Binder design against a lasso peptide chaperone

The target is a PqqD family chaperone of lasso peptide biosynthesis, from Pseudonocardiaceae, and its surface poses a mixed chemical problem. A strand edge offers backbone hydrogen bonds, while the sheet and helices beside it mingle nonpolar side chains with acids, amides and hydroxyls. A binder has to cover the nonpolar patches without leaving polar groups buried and unpaired.

Target sequence: MSLELRNHVTTADADDGVALLDEISGQYWQLNGSGAQVLRLMLDGATQQDAVDLLTSRYRVTRERADEDVTLLIASLQEAGLAQ

Starting minibinder, 90 residues: QLLLVLRRILLNILNVKKKMKIKKRKTTNTRTIEYTLPDGEAVKWKFLDLITADDEDEEGLSFESFYKVLKKFYKKVLRKYRRRKRKKKQ

Folding the sequences together gives this model.
Amino acid sequence: MSLELRNHVTTADADDGVALLDEISGQYWQLNGSGAQVLRLMLDGATQQDAVDLLTSRYRVTRERADEDVTLLIASLQEAGLAQ
Amino acid sequence: QLLLVLRRILLNILNVKKKMKIKKRKTTNTRTIEYTLPDGEAVKWKFLDLITADDEDEEGLSFESFYKVLKKFYKKVLRKYRRRKRKKKQ
């Protein structure tokens, strides 16, 4: 499974994260540093397991919590219409 | 229309040089921060935070960071608009 942003979504790097602009709705979204790292990794074709490995290597978090957060990120982006 | 909105926001920030107000609202795994511009208009920014570290700032973007991001969006949207306009005139 791969993660792709929709064509109407524009990204911009922030100092501690990444911002997303939905060009159709005019809504602004932002991920924090950990979320930005996951997003960039998965947009490059990495799996959810790769993202969980990254999070547990860089943060004091269990694999279970990291997996839940990555799952929620993907679902939230899809429900918001930002990703497919 | 989006270009005009972004341009107006950027000019508002530059022209008044007032400190923006930040208003936080938190729901489940998302939070919304309102950046109140000098003219009183609000720009809503939705945050989806994964795993917050002890040293990670949950406050949202500083004034400089907010402005930098908006400038980046403006430039990218403007470039797309100009590219689409050239294709329609071919």
């Amino acid at each position: 499974m791969s993660l792709e942003l929709r064509n109407h979504v524009t990204t911009a790097d922030a100092d501690d994260g990444v911002a997303l602009l939905d060009e159709i709705s005019g809504q602004y979204w932002q991920l924090n540093g950990s979320g930005a790292q996951v997003l960039r990794l998965m947009l490059d074709g990495a799996t959810q397991q790769d993202a969980v490995d990254l999070l547990t290597s860089r943060y004091r978090v269990t694999r279970e919590r990291a997996d839940e957060d990555v799952t929620l990120l993907i679902a939230s982006l899809q429900e918001a219409g930002l990703a497919q | 229309q989006l270009l005009l909105v972004l341009r107006r926001i950027l000019l508002n920030i530059l022209n008044v040089k007032k400190k923006m107000k930040i208003k936080k609202r938190k729901t489940t795994n998302t939070r919304t921060i309102e950046y109140t511009l000098p003219d009183g208009e609000a720009v809503k920014w939705k945050f989806l935070d994964l795993i917050t570290a002890d040293d990670e700032d949950e406050e949202g973007l500083s004034f400089e960071s907010f402005y930098k991001v908006l400038k980046k969006f403006y430039k990218k949207v403007l470039r797309k608009y100009r590219r689409r306009k050239r294709k329609k005139k071919q």

All structures and outcomes here are computational predictions, not measurements.

At the start, the binder's third strand pairs with the target backbone at Tyr28 and Gln30. The following loop sets binder Leu50 and Ile51 against the target's helices, and the binder's second helix lies across the target's sheet. Each round makes one swap in the parent sequence, meaning the best design so far.

Round 1. With p.Phe73Trp in place, the binder is predicted to fall far short of the parent sequence. Phe73, on the binder's second helix, rests against target Thr10, Thr11, Ala12, Ala19, Leu20, Leu21 and Tyr28. The tryptophan variant has no reliable placement, so its contacts cannot be read. The indole's bulk or its polar NH may suit this patch poorly. Phenylalanine stays.

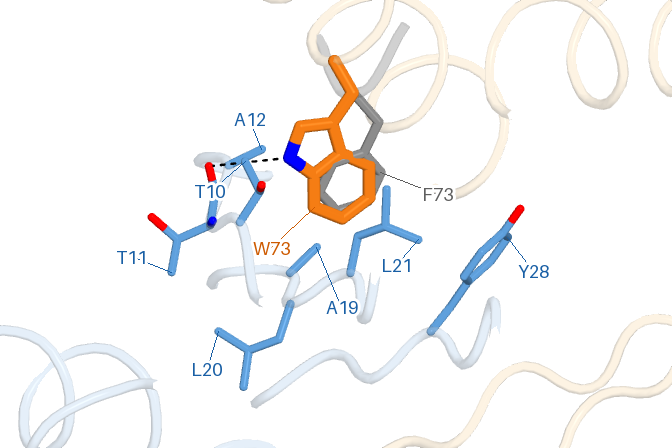
The p.Phe73Trp site, with the old side chain gray, the new one orange and target residues blue, including Thr10, Ala12, Leu21 and Tyr28. Throughout, dashed lines are the polar contacts of just the one model drawn; only those that persist from model to model count as bonds in the text.

Round 2. Variant p.Trp45Phe has lower predicted affinity than the parent sequence and is dropped. On the binder's third strand, Trp45 touches target Tyr28 and Gln30 and hydrogen-bonds to the latter. Phenylalanine reaches only Tyr28, whose other binder partners change: Leu6 and Val43 leave as Phe66 and Val69 arrive. The broad indole probably supports this packing better than a single ring.

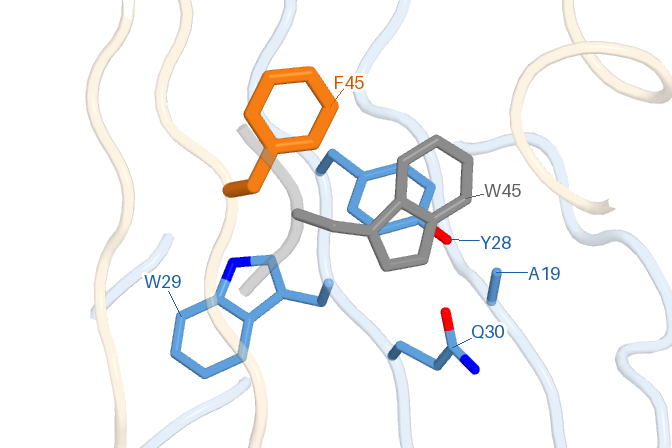
The p.Trp45Phe swap beside target Ala19, Tyr28, Trp29 and Gln30.

Round 3. Introducing p.Leu6Ile leaves predicted affinity about the same. Leu6, on the binder's first helix, leans on target Tyr28, whereas isoleucine makes no lasting contact; meanwhile binder Lys46 picks up target Gln27. The leucine contact looks dispensable, but the parent sequence stands.

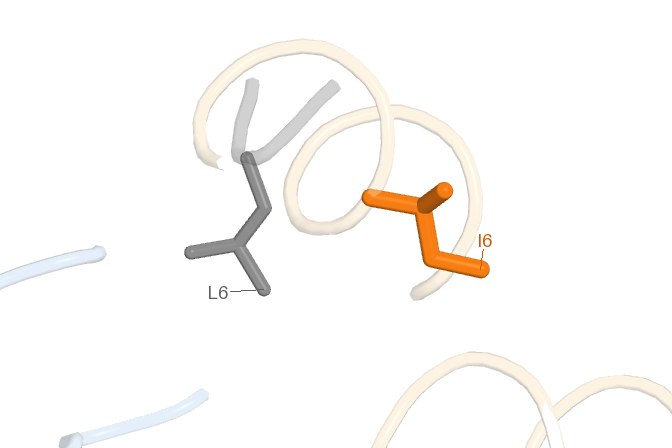
The p.Leu6Ile site, with the old binder overlaid on the new pose and no target residue near enough to draw.

Round 4. For p.Ile51Val, modelled binding is essentially unchanged. In the binder's loop, valine still meets target Leu55, Tyr59 and Val61 and keeps the backbone hydrogen bond to Asp69, giving up only the packing against that aspartate. The extra carbon of isoleucine seems to add little. The swap is not kept.

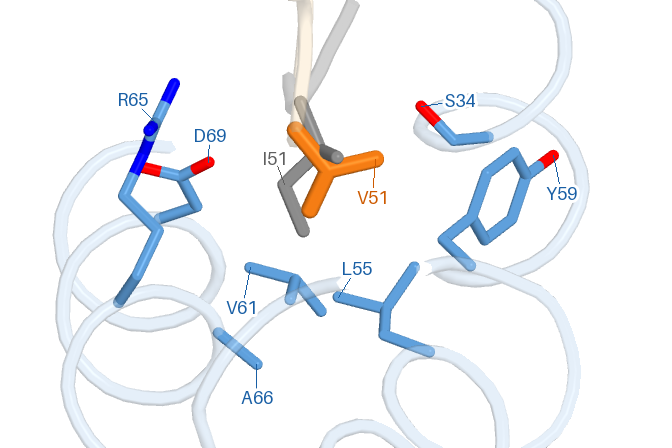
The p.Ile51Val swap among target residues including Leu55, Tyr59, Val61 and Asp69.

Round 5. With p.Lys80Tyr in place, the binder is expected to underperform the parent sequence by a wide margin. Lys80, on the binder's second helix, hydrogen-bonds to target Thr10 and forms a salt bridge with Glu23. The variant cannot be placed with confidence. A rigid, neutral ring cannot supply that charge pairing, which is a plausible cause. Lysine stays.

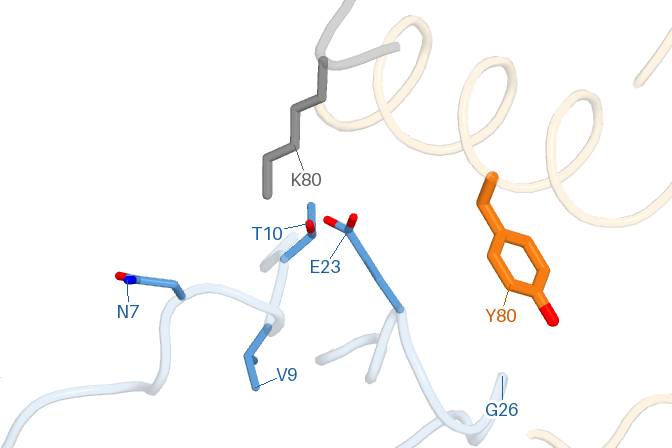
The p.Lys80Tyr variant laid onto the earlier design's pose, near target Asn7, Thr10 and Glu23.

Round 6. Variant p.Lys46Glu roughly matches the parent sequence in computed affinity. Either residue on the binder's third strand pairs with the backbone of target Tyr28 and Gln30 and lies against Trp29. Main-chain hydrogen bonds need no particular side-chain charge, which may be why the reversal is tolerated. It is not carried forward.

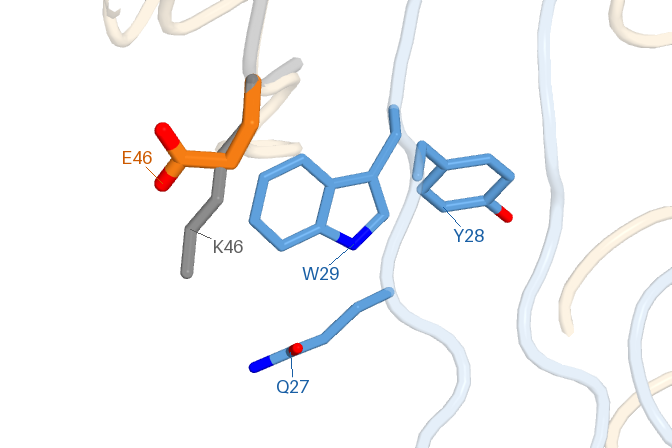
The p.Lys46Glu swap beside target Gln27, Tyr28 and Trp29.

Round 7. Introducing p.Phe73His sharply lowers predicted affinity, and the swap is discarded. Phenylalanine's seat around target Ala12, Leu21 and Tyr28 gives way to an uncertain binding arrangement. Histidine is the smaller residue, so excess bulk cannot be the whole story at this position. Burying polar ring nitrogens is the likelier cost.

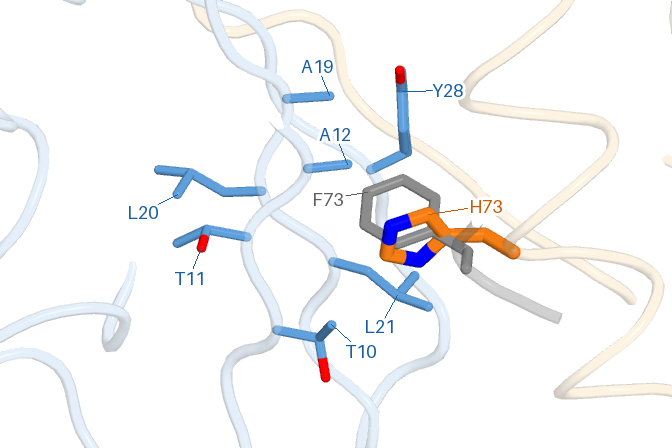
The p.Phe73His swap with target residues including Thr10, Ala12, Leu21 and Tyr28.

Round 8. For p.Leu50Phe, predicted binding holds about level. Binder Leu50 touches target Gly35, Asp69 and Leu73, with backbone hydrogen bonds to Asn32 and Ser34. Phenylalanine keeps these and also packs against target Ser34, Val38, Leu55 and Val70, while binder Ile51 loses target Val61. There is evidently room for a ring, but the wider contact brings no clear gain, so leucine remains.

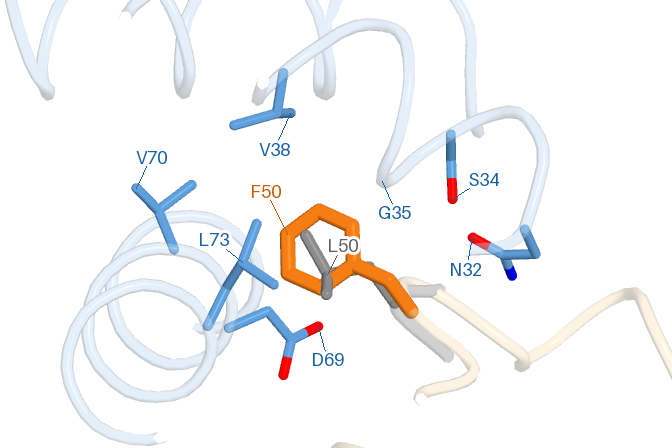
The p.Leu50Phe swap among target residues including Ser34, Gly35, Val38, Asp69 and Leu73.

Round 9. With p.Glu56Asn in place, the binder is predicted to perform much like the parent sequence. Neither residue at this binder loop position holds a stable contact with the target, so the lost charge presumably matters little to the interface. The swap is set aside.

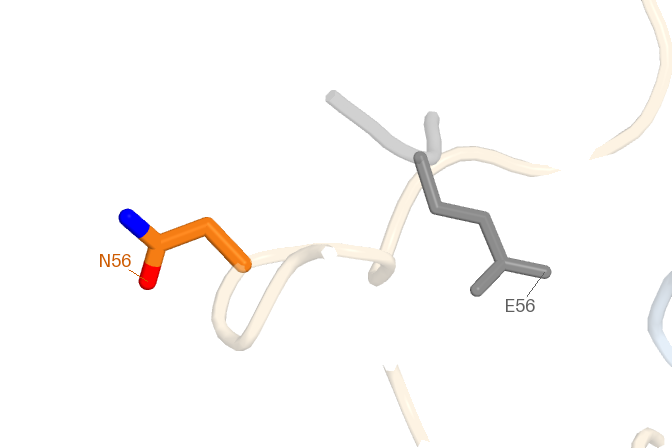
The p.Glu56Asn site, with the old binder superposed on the new pose and no target residue close enough to show.

Round 10. Variant p.Ser65Ala has about the same modelled affinity as the parent sequence. Ser65, on the binder's second helix, hydrogen-bonds to target Asp15, which alanine only grazes. Binder Trp45 also stops packing against target Gln30. The serine's bond seems to be worth little, perhaps because water can replace it. The parent sequence is retained.

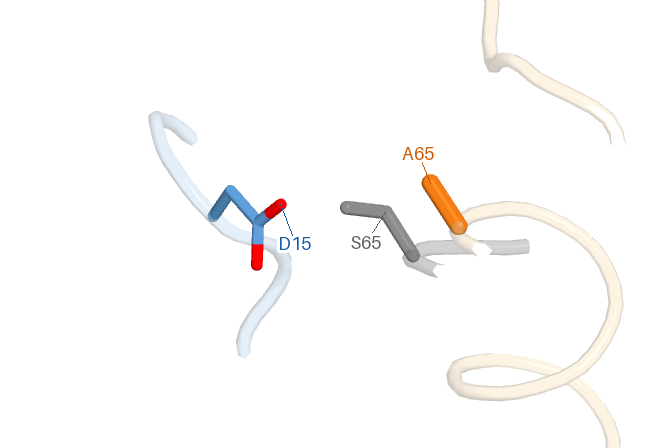
The p.Ser65Ala swap next to target Asp15.

Round 11. Introducing p.Leu50Asn lowers predicted affinity. Asparagine loses both the leucine's packing on the target's helices and its backbone hydrogen bonds to target Asn32 and Ser34. The binder shifts, its first helix trades contacts, and its Trp45 loses the hydrogen bond to target Gln30. A nonpolar side chain appears necessary to seat this loop, and leucine stays.

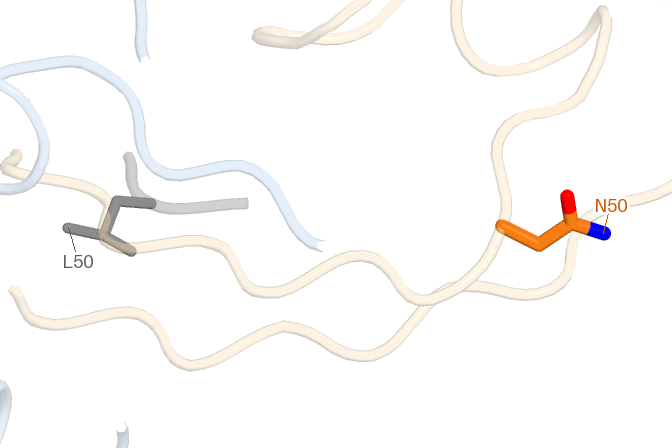
The p.Leu50Asn site, with the old binder laid onto the new pose and no target residue within drawing range.

Round 12. For p.Phe73Tyr, computed binding deteriorates severely, and the swap is rejected. Where phenylalanine settles onto the target's sheet, tyrosine yields no dependable arrangement. The only addition is a hydroxyl. Taken with tryptophan and histidine, this suggests that the patch around target Ala19 and Leu21 cannot accommodate a ring bearing a polar group.

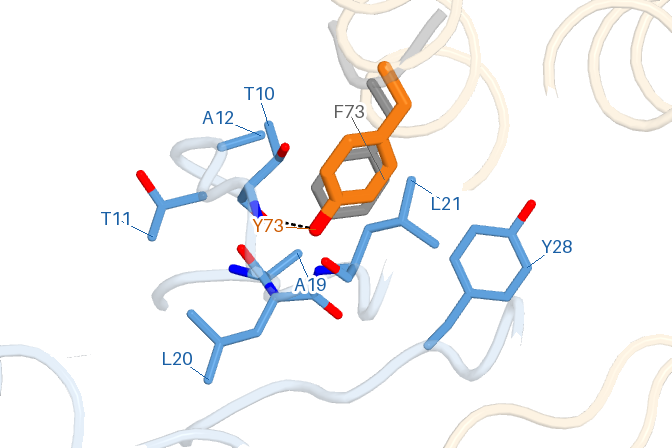
The p.Phe73Tyr swap with target residues including Ala12, Ala19, Leu21 and Tyr28.

Round 13. With p.Lys46His in place, the binder is predicted to outbind the parent sequence, and it becomes the new parent. Histidine preserves the strand pairing and the contact with target Trp29, and adds a hydrogen bond to target Gln27. Binder Val5, Ile9 and Lys44 now reach target Glu23, Leu21 and Gln27 respectively, while binder Leu2, Leu6 and Ser65 lose their links to target Glu23, Tyr28 and Asp15. The new hydrogen bond, which neither lysine nor glutamate makes, may explain the gain, though the wider readjustment could contribute.

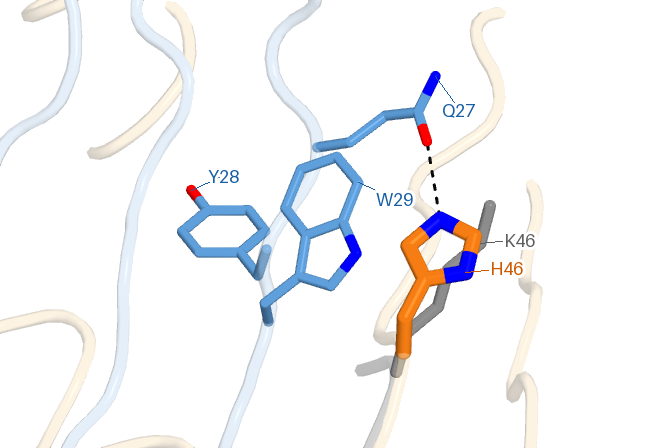
The p.Lys46His swap beside target Gln27, Tyr28 and Trp29.

Round 14. Variant p.Trp45Tyr shows decreased predicted affinity and is dropped. In the current parent sequence, Trp45 touches only target Tyr28. Tyrosine keeps that and adds packing and a hydrogen bond with target Gln30, so bonding to Gln30 is not enough. Binder Val5 and Ile9 lose their new contacts, Leu2 returns to target Glu23, and binder Lys80 moves its hydrogen bond from the target's Asn7 backbone to Thr10. As with phenylalanine, the smaller ring may support the surrounding packing less well.

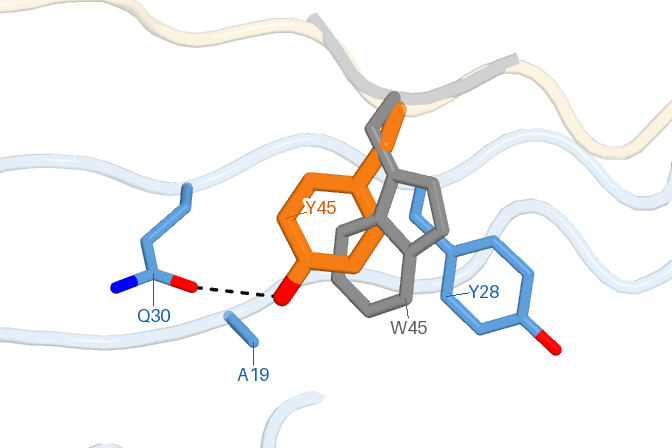
The p.Trp45Tyr swap near target Ala19, Tyr28 and Gln30.

Round 15. Introducing p.Phe73Leu raises predicted affinity, and the swap joins His46 in the parent sequence. Leucine keeps target Thr10, Thr11, Ala12, Leu21 and Tyr28 but no longer reaches Ala19 or Leu20. Binder Val77 gains target Thr10, and binder Leu2 regains target Glu23. A compact, wholly nonpolar side chain may let the second helix settle more comfortably on the sheet.

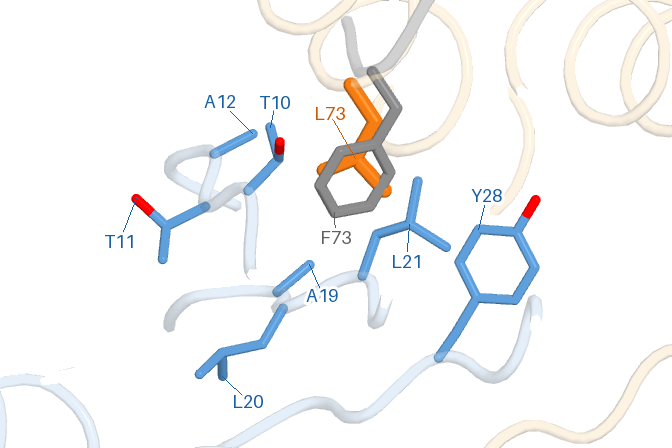
The p.Phe73Leu swap with target residues including Thr10, Ala12, Leu21 and Tyr28.

Round 16. For p.Asp49Glu, expected binding stays much as it is. Both acids, just past the binder's third strand, lie against target Asn32. Binder Leu48 gains a main-chain hydrogen bond with that asparagine, while binder Leu2 and Leu50 lose target Glu23 and Val38 respectively. These changes may offset one another, and aspartate remains.

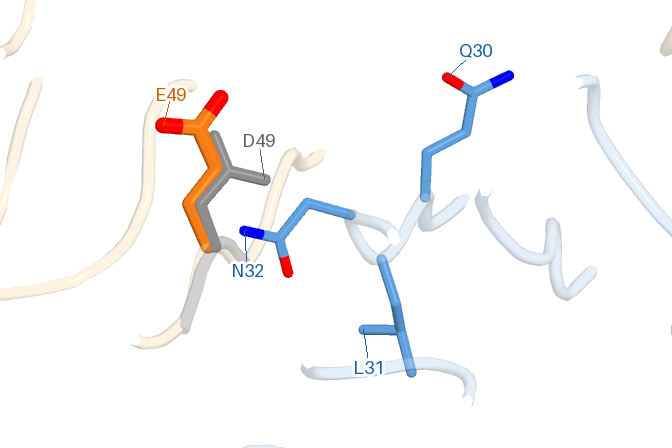
The p.Asp49Glu swap alongside target Gln30, Leu31 and Asn32.

Round 17. With p.Val5Leu in place, the binder is modelled as about equal to the parent sequence. On the binder's first helix, the longer side chain keeps target Glu23 and extends to Leu21, and binder Lys72 picks up target Ala12. The contacts do not explain why this added packing brings no benefit. Valine stays.

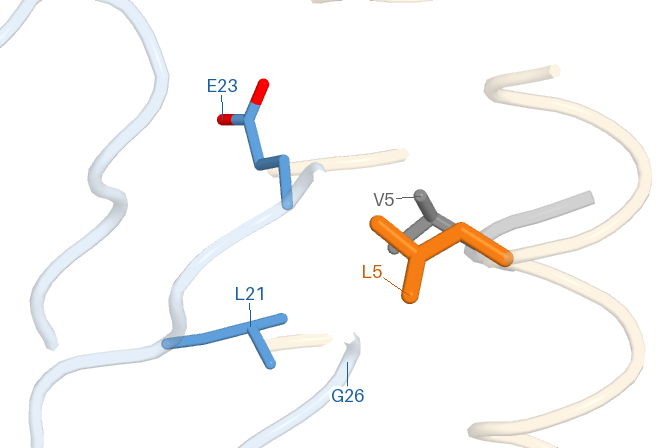
The p.Val5Leu swap near target Leu21, Glu23 and Gly26.

Round 18. Variant p.Ile51Leu is on a par with the parent sequence in predicted affinity and is not adopted. Leucine reproduces the packing on target Leu55, Tyr59, Val61 and Asp69 and the backbone hydrogen bond to Asp69, while binder Leu50 adds packing on target Ser34. As with valine, the exact aliphatic shape seems to matter little here.

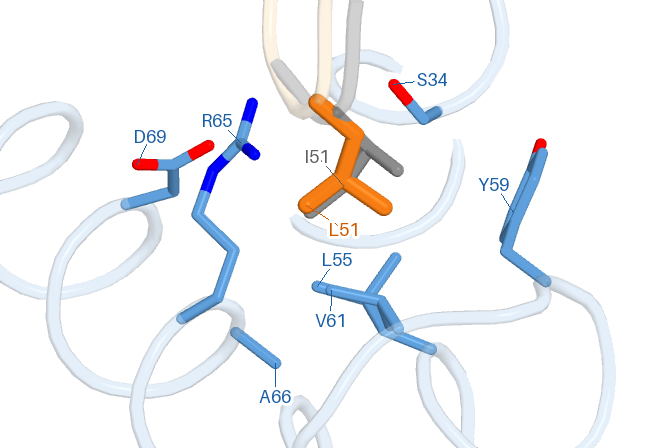
The p.Ile51Leu swap among target residues including Leu55, Tyr59, Val61 and Asp69.

The best design carries p.Lys46His and p.Phe73Leu. It is predicted to bind far better than the starting design, and its interface is modelled with confidence.

Final sequence: QLLLVLRRILLNILNVKKKMKIKKRKTTNTRTIEYTLPDGEAVKWHFLDLITADDEDEEGLSFESFYKVLKKLYKKVLRKYRRRKRKKKQ

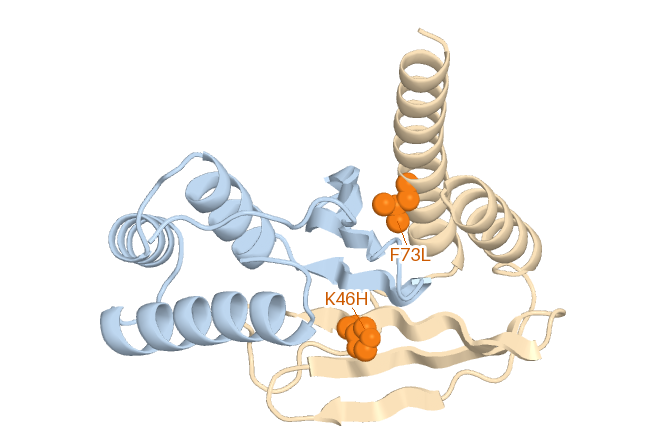
The whole final complex, with the target pale blue, the binder pale orange and the side chains changed by p.Lys46His and p.Phe73Leu as orange spheres.

The predictions favor a binder that pairs a strand with target Tyr28 and Gln30 and anchors itself on both the sheet and the helices. On that strand, binder position 46 does best with histidine, which also reaches target Gln27. Position 45 prefers tryptophan against target Tyr28, and the smaller phenylalanine and tyrosine are best avoided.

Over the target's sheet, binder position 73 calls for a nonpolar side chain, with leucine ahead of phenylalanine, while tryptophan, histidine and tyrosine are heavily disfavored. Binder position 80 favors keeping the lysine that pairs with target Glu23, although tyrosine is the only alternative tested.

Against the target's helices, binder position 50 accepts leucine or phenylalanine but fares worse with polar asparagine, and position 51 takes isoleucine, valine or leucine about equally. The swaps tried at binder positions 5, 6, 49, 56 and 65 make little difference. Across this site, predicted binding seems to depend more on the size and polarity of the anchoring side chains than on simply touching more of the target.